The target is an HNH domain-containing protein from Rhizobiaceae.

Target sequence: MRNSRKIKKLRNKAAQGQQWHCYYCREPMWDEDPRAFGERFSLSLGEALRYRCTAEHLHERGKAGADVERNVVAACRYCNRTRHRAKRPRDAASYAKHVRSRMEGGRWHPFRLRRQPDL

Starting minibinder sequence: GAEEMKQIYKKYKEKIQNAKTVSEALKLYFEATDAFRGFMGKSDELADLANAYIVKITPVFDKRYAILDAEAKARGLFQ

This is the structural model for those sequences.
Amino acid sequence: MRNSRKIKKLRNKAAQGQQWHCYYCREPMWDEDPRAFGERFSLSLGEALRYRCTAEHLHERGKAGADVERNVVAACRYCNRTRHRAKRPRDAASYAKHVRSRMEGGRWHPFRLRRQPDL
Amino acid sequence: GAEEMKQIYKKYKEKIQNAKTVSEALKLYFEATDAFRGFMGKSDELADLANAYIVKITPVFDKRYAILDAEAKARGLFQ
């Protein structure tokens, strides 16, 4: 039941409701074209790779309702990986507050999105 | 801590610089940045240093990737 097609559908529905901005850091995300994203925000390929849209489980897999709409949000690769690399991952609400606090101080993403000027 | 991240950086810089394919360079880059990310929950100082190493290794990856991509295009294998 945990095939990539089901998870991608849940992720995309969440991302659409989030206007393709990360659930945690609120920065834009890309799905299929990191180079177009990099051009739009003046990022190199390596810099852009962090903003890939991923499926984020609010509660760990293997619990009742793990792969359901209410438990899956869209988060950028950086926020998702960082939450789940911590020795004691914060719950989703606490983590969102933590990320947003560090974003305000400029101490979260190692790279800054730089919008291209309009012509 | 800090010394561990310095050794991770040194190791992965060399590995990325010697990568033979774009797939290998990508894999090594993600391994390195995931390793740095493992220090972020320990303190604000270590989180800042982990981010600094991610910033430092990213142009190493970008440079190697560009070389490998140009070589593939010159051979006409992937247009």
């Amino acid at each position: 039941m945990r095939n990539s097609r089901k998870i991608k559908k849940l992720r995309n529905k969440a991302a659409q409701g989030q206007q393709w901005h990360c659930y945690y850091c609120r920065e834009p995300m890309w799905d299929e074209d990191p180079r177009a994203f990099g051009e739009r925000f003046s990022l190199s390929l390596g810099e852009a790779l962090r903003y890939r849209c991923t499926a984020e489980h609010l509660h760990e897999r293997g619990k009742a309702g793990a792969d359901v709409e209410r438990n899956v949000v869209a988060a950028c690769r950086y926020c998702n990986r960082t939450r789940h690399r911590a020795k004691r991952p914060r719950d989703a609400a606490s983590y969102a507050k933590h990320v947003r606090s560090r974003m305000e101080g400029g101490r979260w993403h190692p790279f800054r999105l730089r919008r291209q000027p309009d012509l | 801590g800090a010394e561990e991240m310095k050794q991770i950086y040194k190791k992965y810089k060399e590995k990325i610089q010697n990568a033979k394919t774009v797939s290998e360079a990508l894999k090594l880059y993600f391994e390195a940045t995931d390793a740095f990310r493992g220090f972020m929950g320990k303190s604000d100082e270590l989180a800042d240093l982990a981010n600094a190493y991610i910033v430092k290794i990213t142009p190493v990856f970008d440079k190697r990737y560009a070389i490998l991509d140009a070589e593939a295009k010159a051979r006409g294998l992937f247009q």

All structures and binding effects described here are computed predictions, not experimental measurements.

Problem: The binder mutant D48R is predicted to bind the target about as well as the starting design. True or false?

Solution: False; it is predicted to bind far worse. The binder's D48, on helix 3, forms a salt bridge with target R107. With arginine there, the binder has no reliable placement on the target, probably because attraction between opposite charges gives way to repulsion. The starting design remains the running best.

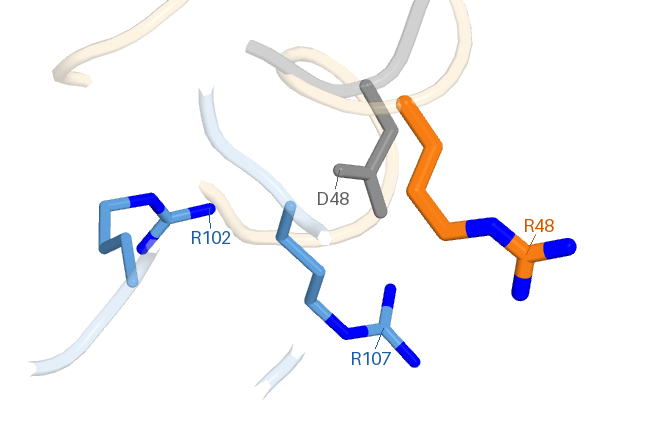
D48R beside target R102 and R107, with the old side chain in gray, the new one in orange and target residues in blue. In every panel, a dashed line is a polar contact in that particular model; the text counts only contacts that most of the models share.

Problem: True or false: making R37K and Y65E together strengthens predicted binding.

Solution: False; predicted binding gets far weaker. Binder R37, on helix 2, rests against target Y78, T82 and R85, close to the like charges of R50, R77 and R81. Binder Y65, on helix 3, lies against target L45. Lysine keeps the positive charge, while glutamate puts a charge beside a nonpolar residue. No dependable complex emerges, and either replacement could be responsible. Neither is kept.

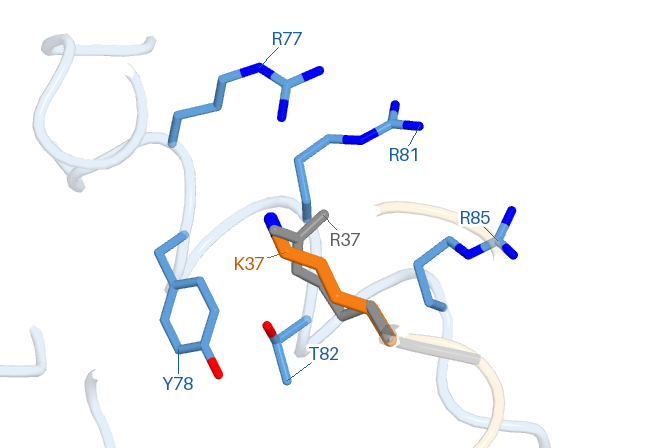
R37K overlaid on the earlier design's pose, with target R77, Y78, R81, T82 and R85.

Problem: How would you describe the impact of D48L on binding?

Solution: Negative, according to the prediction. Leucine at binder position 48 still touches target R107, but it cannot form aspartate's salt bridge. Nonpolar contact seems a poor substitute for charge pairing here, and the running best is unchanged.

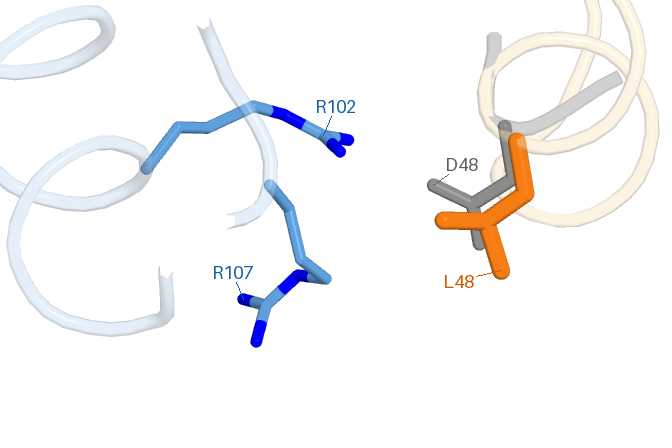
D48L with target R102 and R107.

Problem: Does K42L reduce the binder's predicted affinity for the target?

Solution: No, it raises the predicted affinity. Neither lysine nor leucine at this helix 2 position holds a steady contact with the target, so contacts do not explain the gain. Shedding a positive charge may help against an arginine-rich surface, or leucine may stabilize the binder's own fold. K42L is carried forward in the new running best.

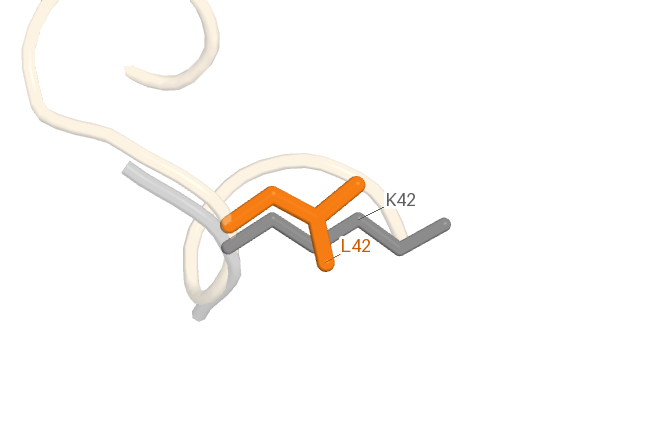
K42L, with no target residue near enough to be drawn.

Problem: With K42L now in place, the D48L mutant and the running best are expected to bind about equally. True or false?

Solution: False; the mutant is expected to bind far worse. In this background the binder's D48 pairs with both R102 and R107 of the target, whereas leucine only grazes R107. The aspartate's wider role may be why its loss costs more than before. D48 stays.

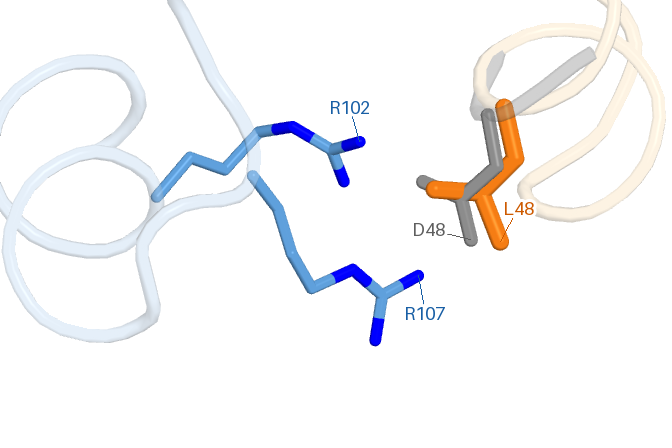
D48L in the K42L background, with target R102 and R107.

Problem: True or false: I54K strengthens modelled binding to the target.

Solution: False; modelled binding becomes much weaker. The binder's I54, on helix 3, nestles against P110 and F111 in a target loop. With lysine, no convincing bound arrangement is found, plausibly because burying a charge against these nonpolar rings is costly. The replacement is dropped.

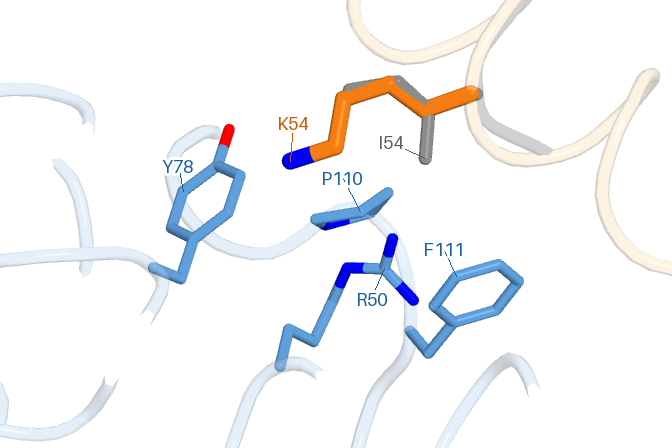
I54K overlaid on the earlier design's pose, with target R50, Y78, P110 and F111.

Problem: What is the combined impact of Y29H and I54V on binding?

Solution: Positive, the prediction says. Binder Y29, on helix 2, touches target G46 and L49 and hydrogen-bonds to R50 and the G46 backbone; the smaller histidine keeps only the bond to R50. Valine at binder position 54 remains nonpolar and still meets target P110 and F111.

Elsewhere, binder M40 shifts from target Y78 to T82, binder D69 loses a salt bridge with target R35, and binder R37 is no longer close to the charge of target R81. Eased repulsion may contribute, but neither replacement can be credited alone. Both join K42L in the running best.

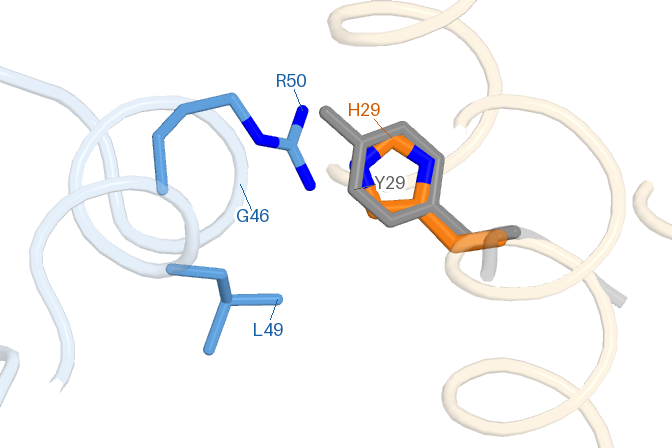
Y29H with target G46, L49 and R50.

Problem: Does the pair V55A and F61N reduce the binder's computed affinity?

Solution: Yes, computed affinity falls sharply. On helix 3, binder V55 contacts target P110 and F111, while binder F61 covers target L45, G46 and L49. Alanine offers less nonpolar surface, and asparagine puts a small polar group in place of a ring. The mutant cannot be placed with confidence, and this result does not separate the two effects. Both replacements are set aside.

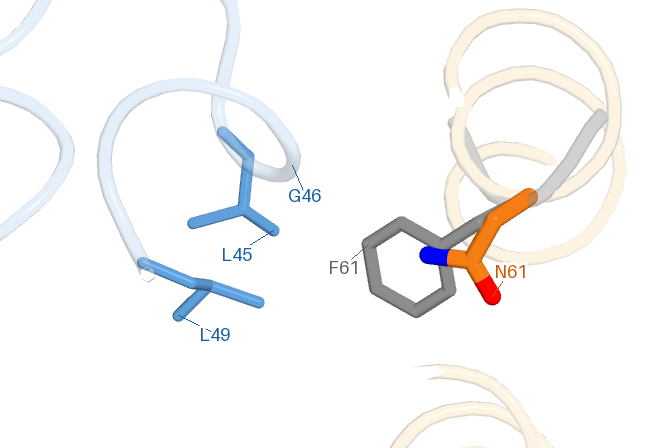
F61N overlaid on the earlier design's pose, with target L45, G46 and L49.

Problem: The A47L mutant and the running best have about the same predicted affinity. True or false?

Solution: True; they are predicted to bind about equally. Binder A47, on helix 3, scarcely reaches target R102, while leucine settles against both R102 and W108. However, binder D44 loses its contact and salt bridge with target R107, so gain and loss may cancel. The running best keeps A47.

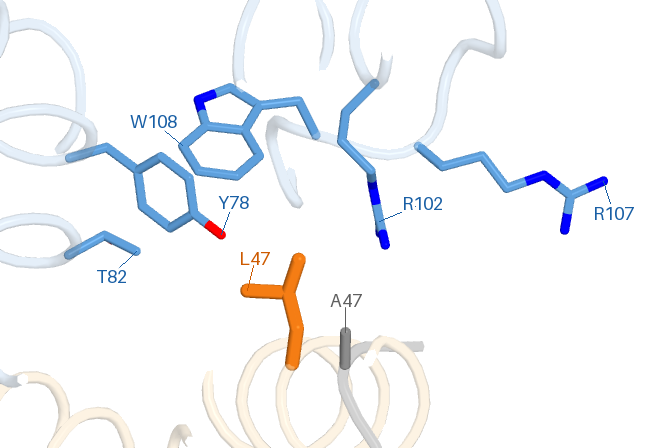
A47L with target Y78, T82, R102, R107 and W108.

Problem: True or false: F61N on its own strengthens predicted binding.

Solution: False; predicted binding is far weaker. Without the binder's phenylalanine lying across target L45, G46 and L49, no reliable complex is modelled. This patch appears to need a large nonpolar partner. F61N is thus enough to produce a loss like that of its pairing with V55A, whose own effect remains unknown. F61 stays.

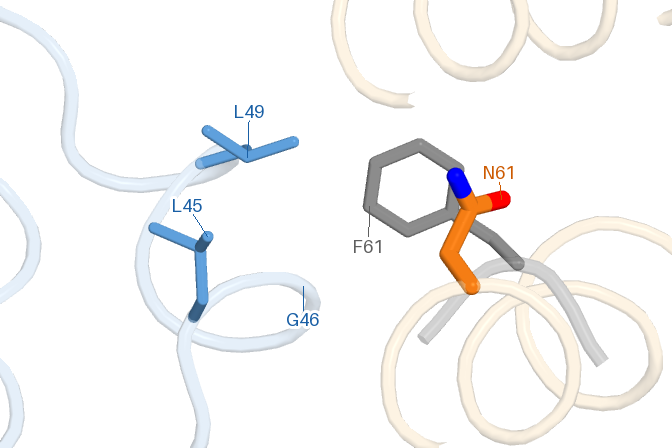
F61N with target L45, G46 and L49.

Problem: How would you describe the impact of R37A on binding?

Solution: Positive, as modelled. Binder R37 leans on target Y78, R81 and T82, but holds its charge near target R50 and R77. Alanine keeps only the Y78 contact, so relief from repulsion probably outweighs the lost surface.

Other contacts adjust too. Binder H29 gains a hydrogen bond to the backbone of target G46, and binder D69 regains its salt bridge with target R35. The binder's M40 and V55 part from target T82 and F111, respectively, and its N51 loses a hydrogen bond to target Y78. R37A enters the running best.

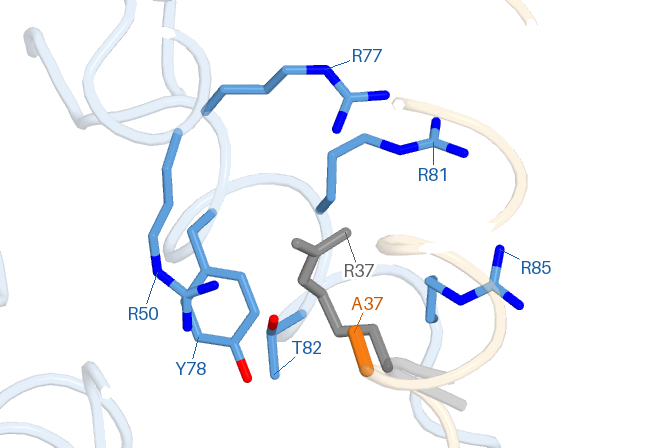
R37A with target R50, R77, Y78, R81, T82 and R85.

Problem: Do A37D and Y65L together reduce the binder's expected affinity?

Solution: Yes, expected affinity drops greatly. Aspartate at binder position 37 keeps alanine's contact with target Y78 and adds a salt bridge to target R50. Leucine at 65, like tyrosine, touches target L45. The binder's V54 and V55 also pick up target R50 and F111, respectively.

Against this, binder L26 leaves target L49, binder F61 leaves target L45, and binder H29 loses its bond to the target's G46 backbone. A looser fit along that target helix may outweigh the gains, though the contacts do not show which replacement is responsible. Neither is kept.

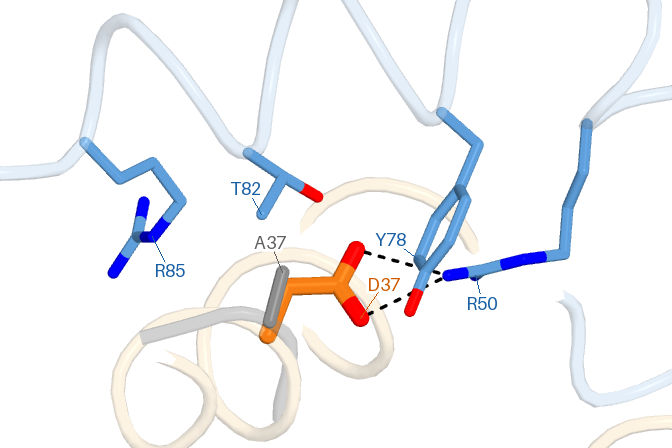
A37D with target R50, Y78, T82 and R85.

Problem: A mutant carrying D34L and M40R matches the running best in predicted binding. True or false?

Solution: False; it is predicted to bind far worse. Binder D34, on helix 2, forms salt bridges with target R77 and R81, and both touches target R85 and hydrogen-bonds to it through the binder backbone. Binder M40, on the same helix, only brushes target Y78, R102, R107 and W108. The mutant has no trustworthy bound position. Removing a negative charge and adding a positive one could each hurt among these arginines, and both replacements are discarded.

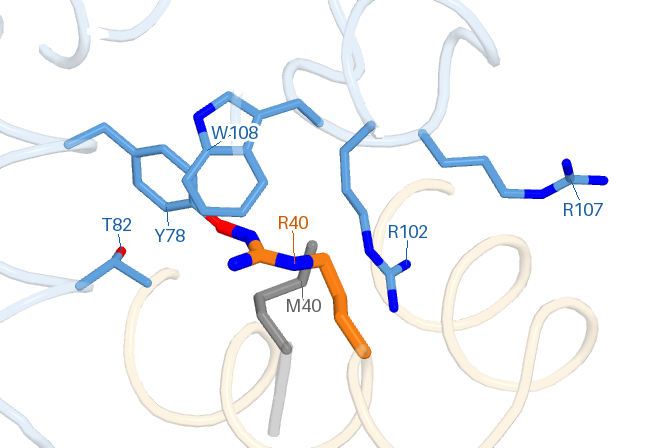
M40R with target Y78, T82, R102, R107 and W108.

Problem: True or false: M40L strengthens computed binding to the target.

Solution: False; computed binding gets weaker. Leucine sits against target Y78, where the binder's methionine makes only glancing contacts, so the contacts do not explain the decline. Flexible, unbranched methionine may simply fit the space better. M40 is retained.

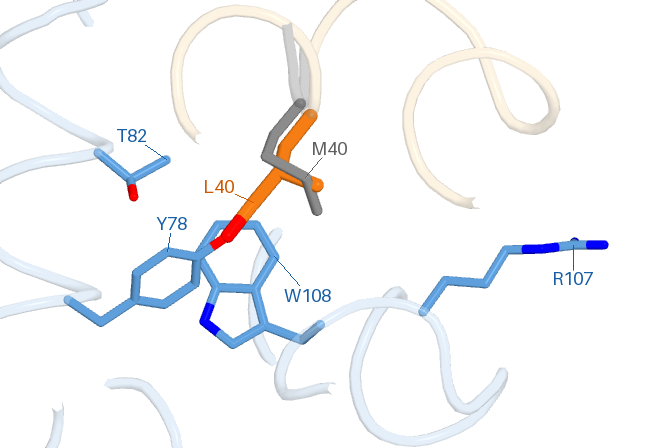
M40L with target Y78, T82, R107 and W108.

Problem: What impact would you expect D69A to have on binding?

Solution: Negligible, by the prediction. Binder D69, on helix 3, forms a salt bridge with target R35, and alanine makes no lasting contact. That bridge comes and goes among earlier mutants, which suggests a peripheral pairing worth little. The running best keeps D69.

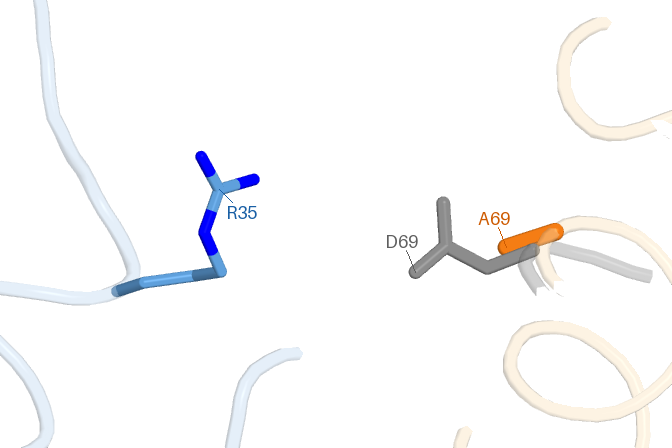
D69A with target R35.

Problem: Does D62L reduce the binder's predicted affinity for the target?

Solution: Yes, the predicted loss is large. Binder D62, on helix 3, hydrogen-bonds to target S44 and the backbone of G46, where a loop leads into a helix. Aspartate suits the exposed backbone NH groups at the start of a helix. Leucine's side chain cannot accept hydrogen bonds, which may be why the mutant finds no well-defined position on the target. D62 stays.

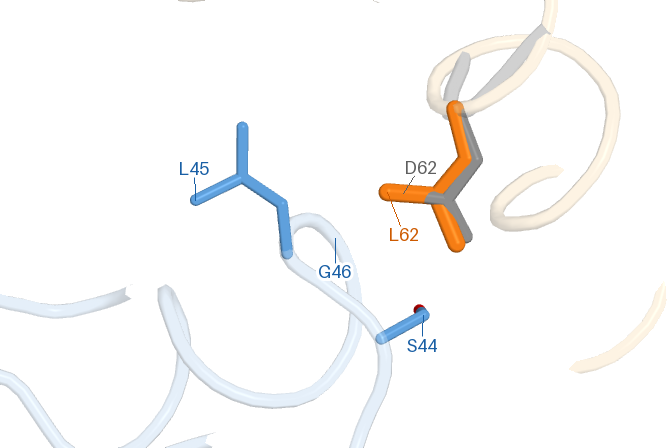
D62L overlaid on the earlier design's pose, with target S44, L45 and G46.

The best design overall carries Y29H, R37A, K42L and I54V, and is predicted to bind far better than the starting design.

Final sequence: GAEEMKQIYKKYKEKIQNAKTVSEALKLHFEATDAFAGFMGLSDELADLANAYVVKITPVFDKRYAILDAEAKARGLFQ

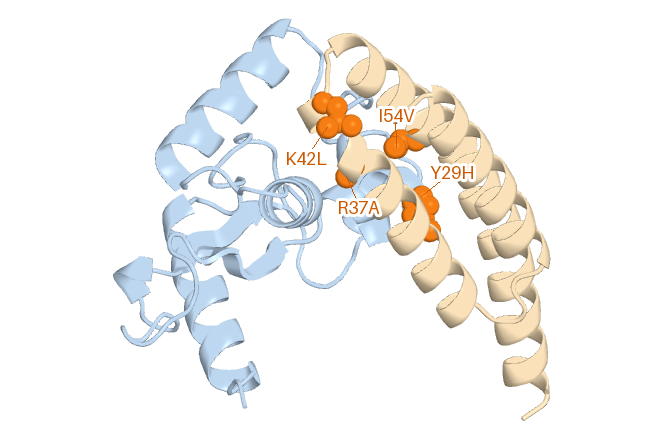
The whole final complex, with the target in pale blue, the binder in pale orange and the side chains that differ from the start as orange spheres.

Against this target, the predictions favor acidic side chains at particular sites facing its arginines. Binder D34 pairs with target R77 and R81, binder D44 with target R102 and R107, and binder D48 with target R107. Of these, the evidence is clearest for D48, where both leucine and arginine fare worse. Binder position 62 appears to need a hydrogen-bond acceptor such as aspartate for target S44 and G46. The binder's H29 and N51 add hydrogen bonds to the target backbone at G46 and W108, respectively, though neither is tested alone.

The predictions also favor nonpolar cover for the target's hydrophobic patches. Binder F61, supported by L26, F30 and Y65, covers the area around target L45 and L49. Binder V54 and V55 meet the target loop bearing P110 and F111, with either valine or isoleucine fitting at 54. Elsewhere on the binder, small neutral alanine is preferred to arginine at 37, methionine to leucine at 40, and leucine to lysine at 42.

The things to avoid, by these predictions, are positive charge at binder positions 37, 48 and 54, a small polar residue at 61, and nonpolar replacements for the aspartates at 48 and 62. Extra bulk at 47 and the salt bridge at 69 make little predicted difference, so an added contact is best judged alongside what happens to the rest of the interface.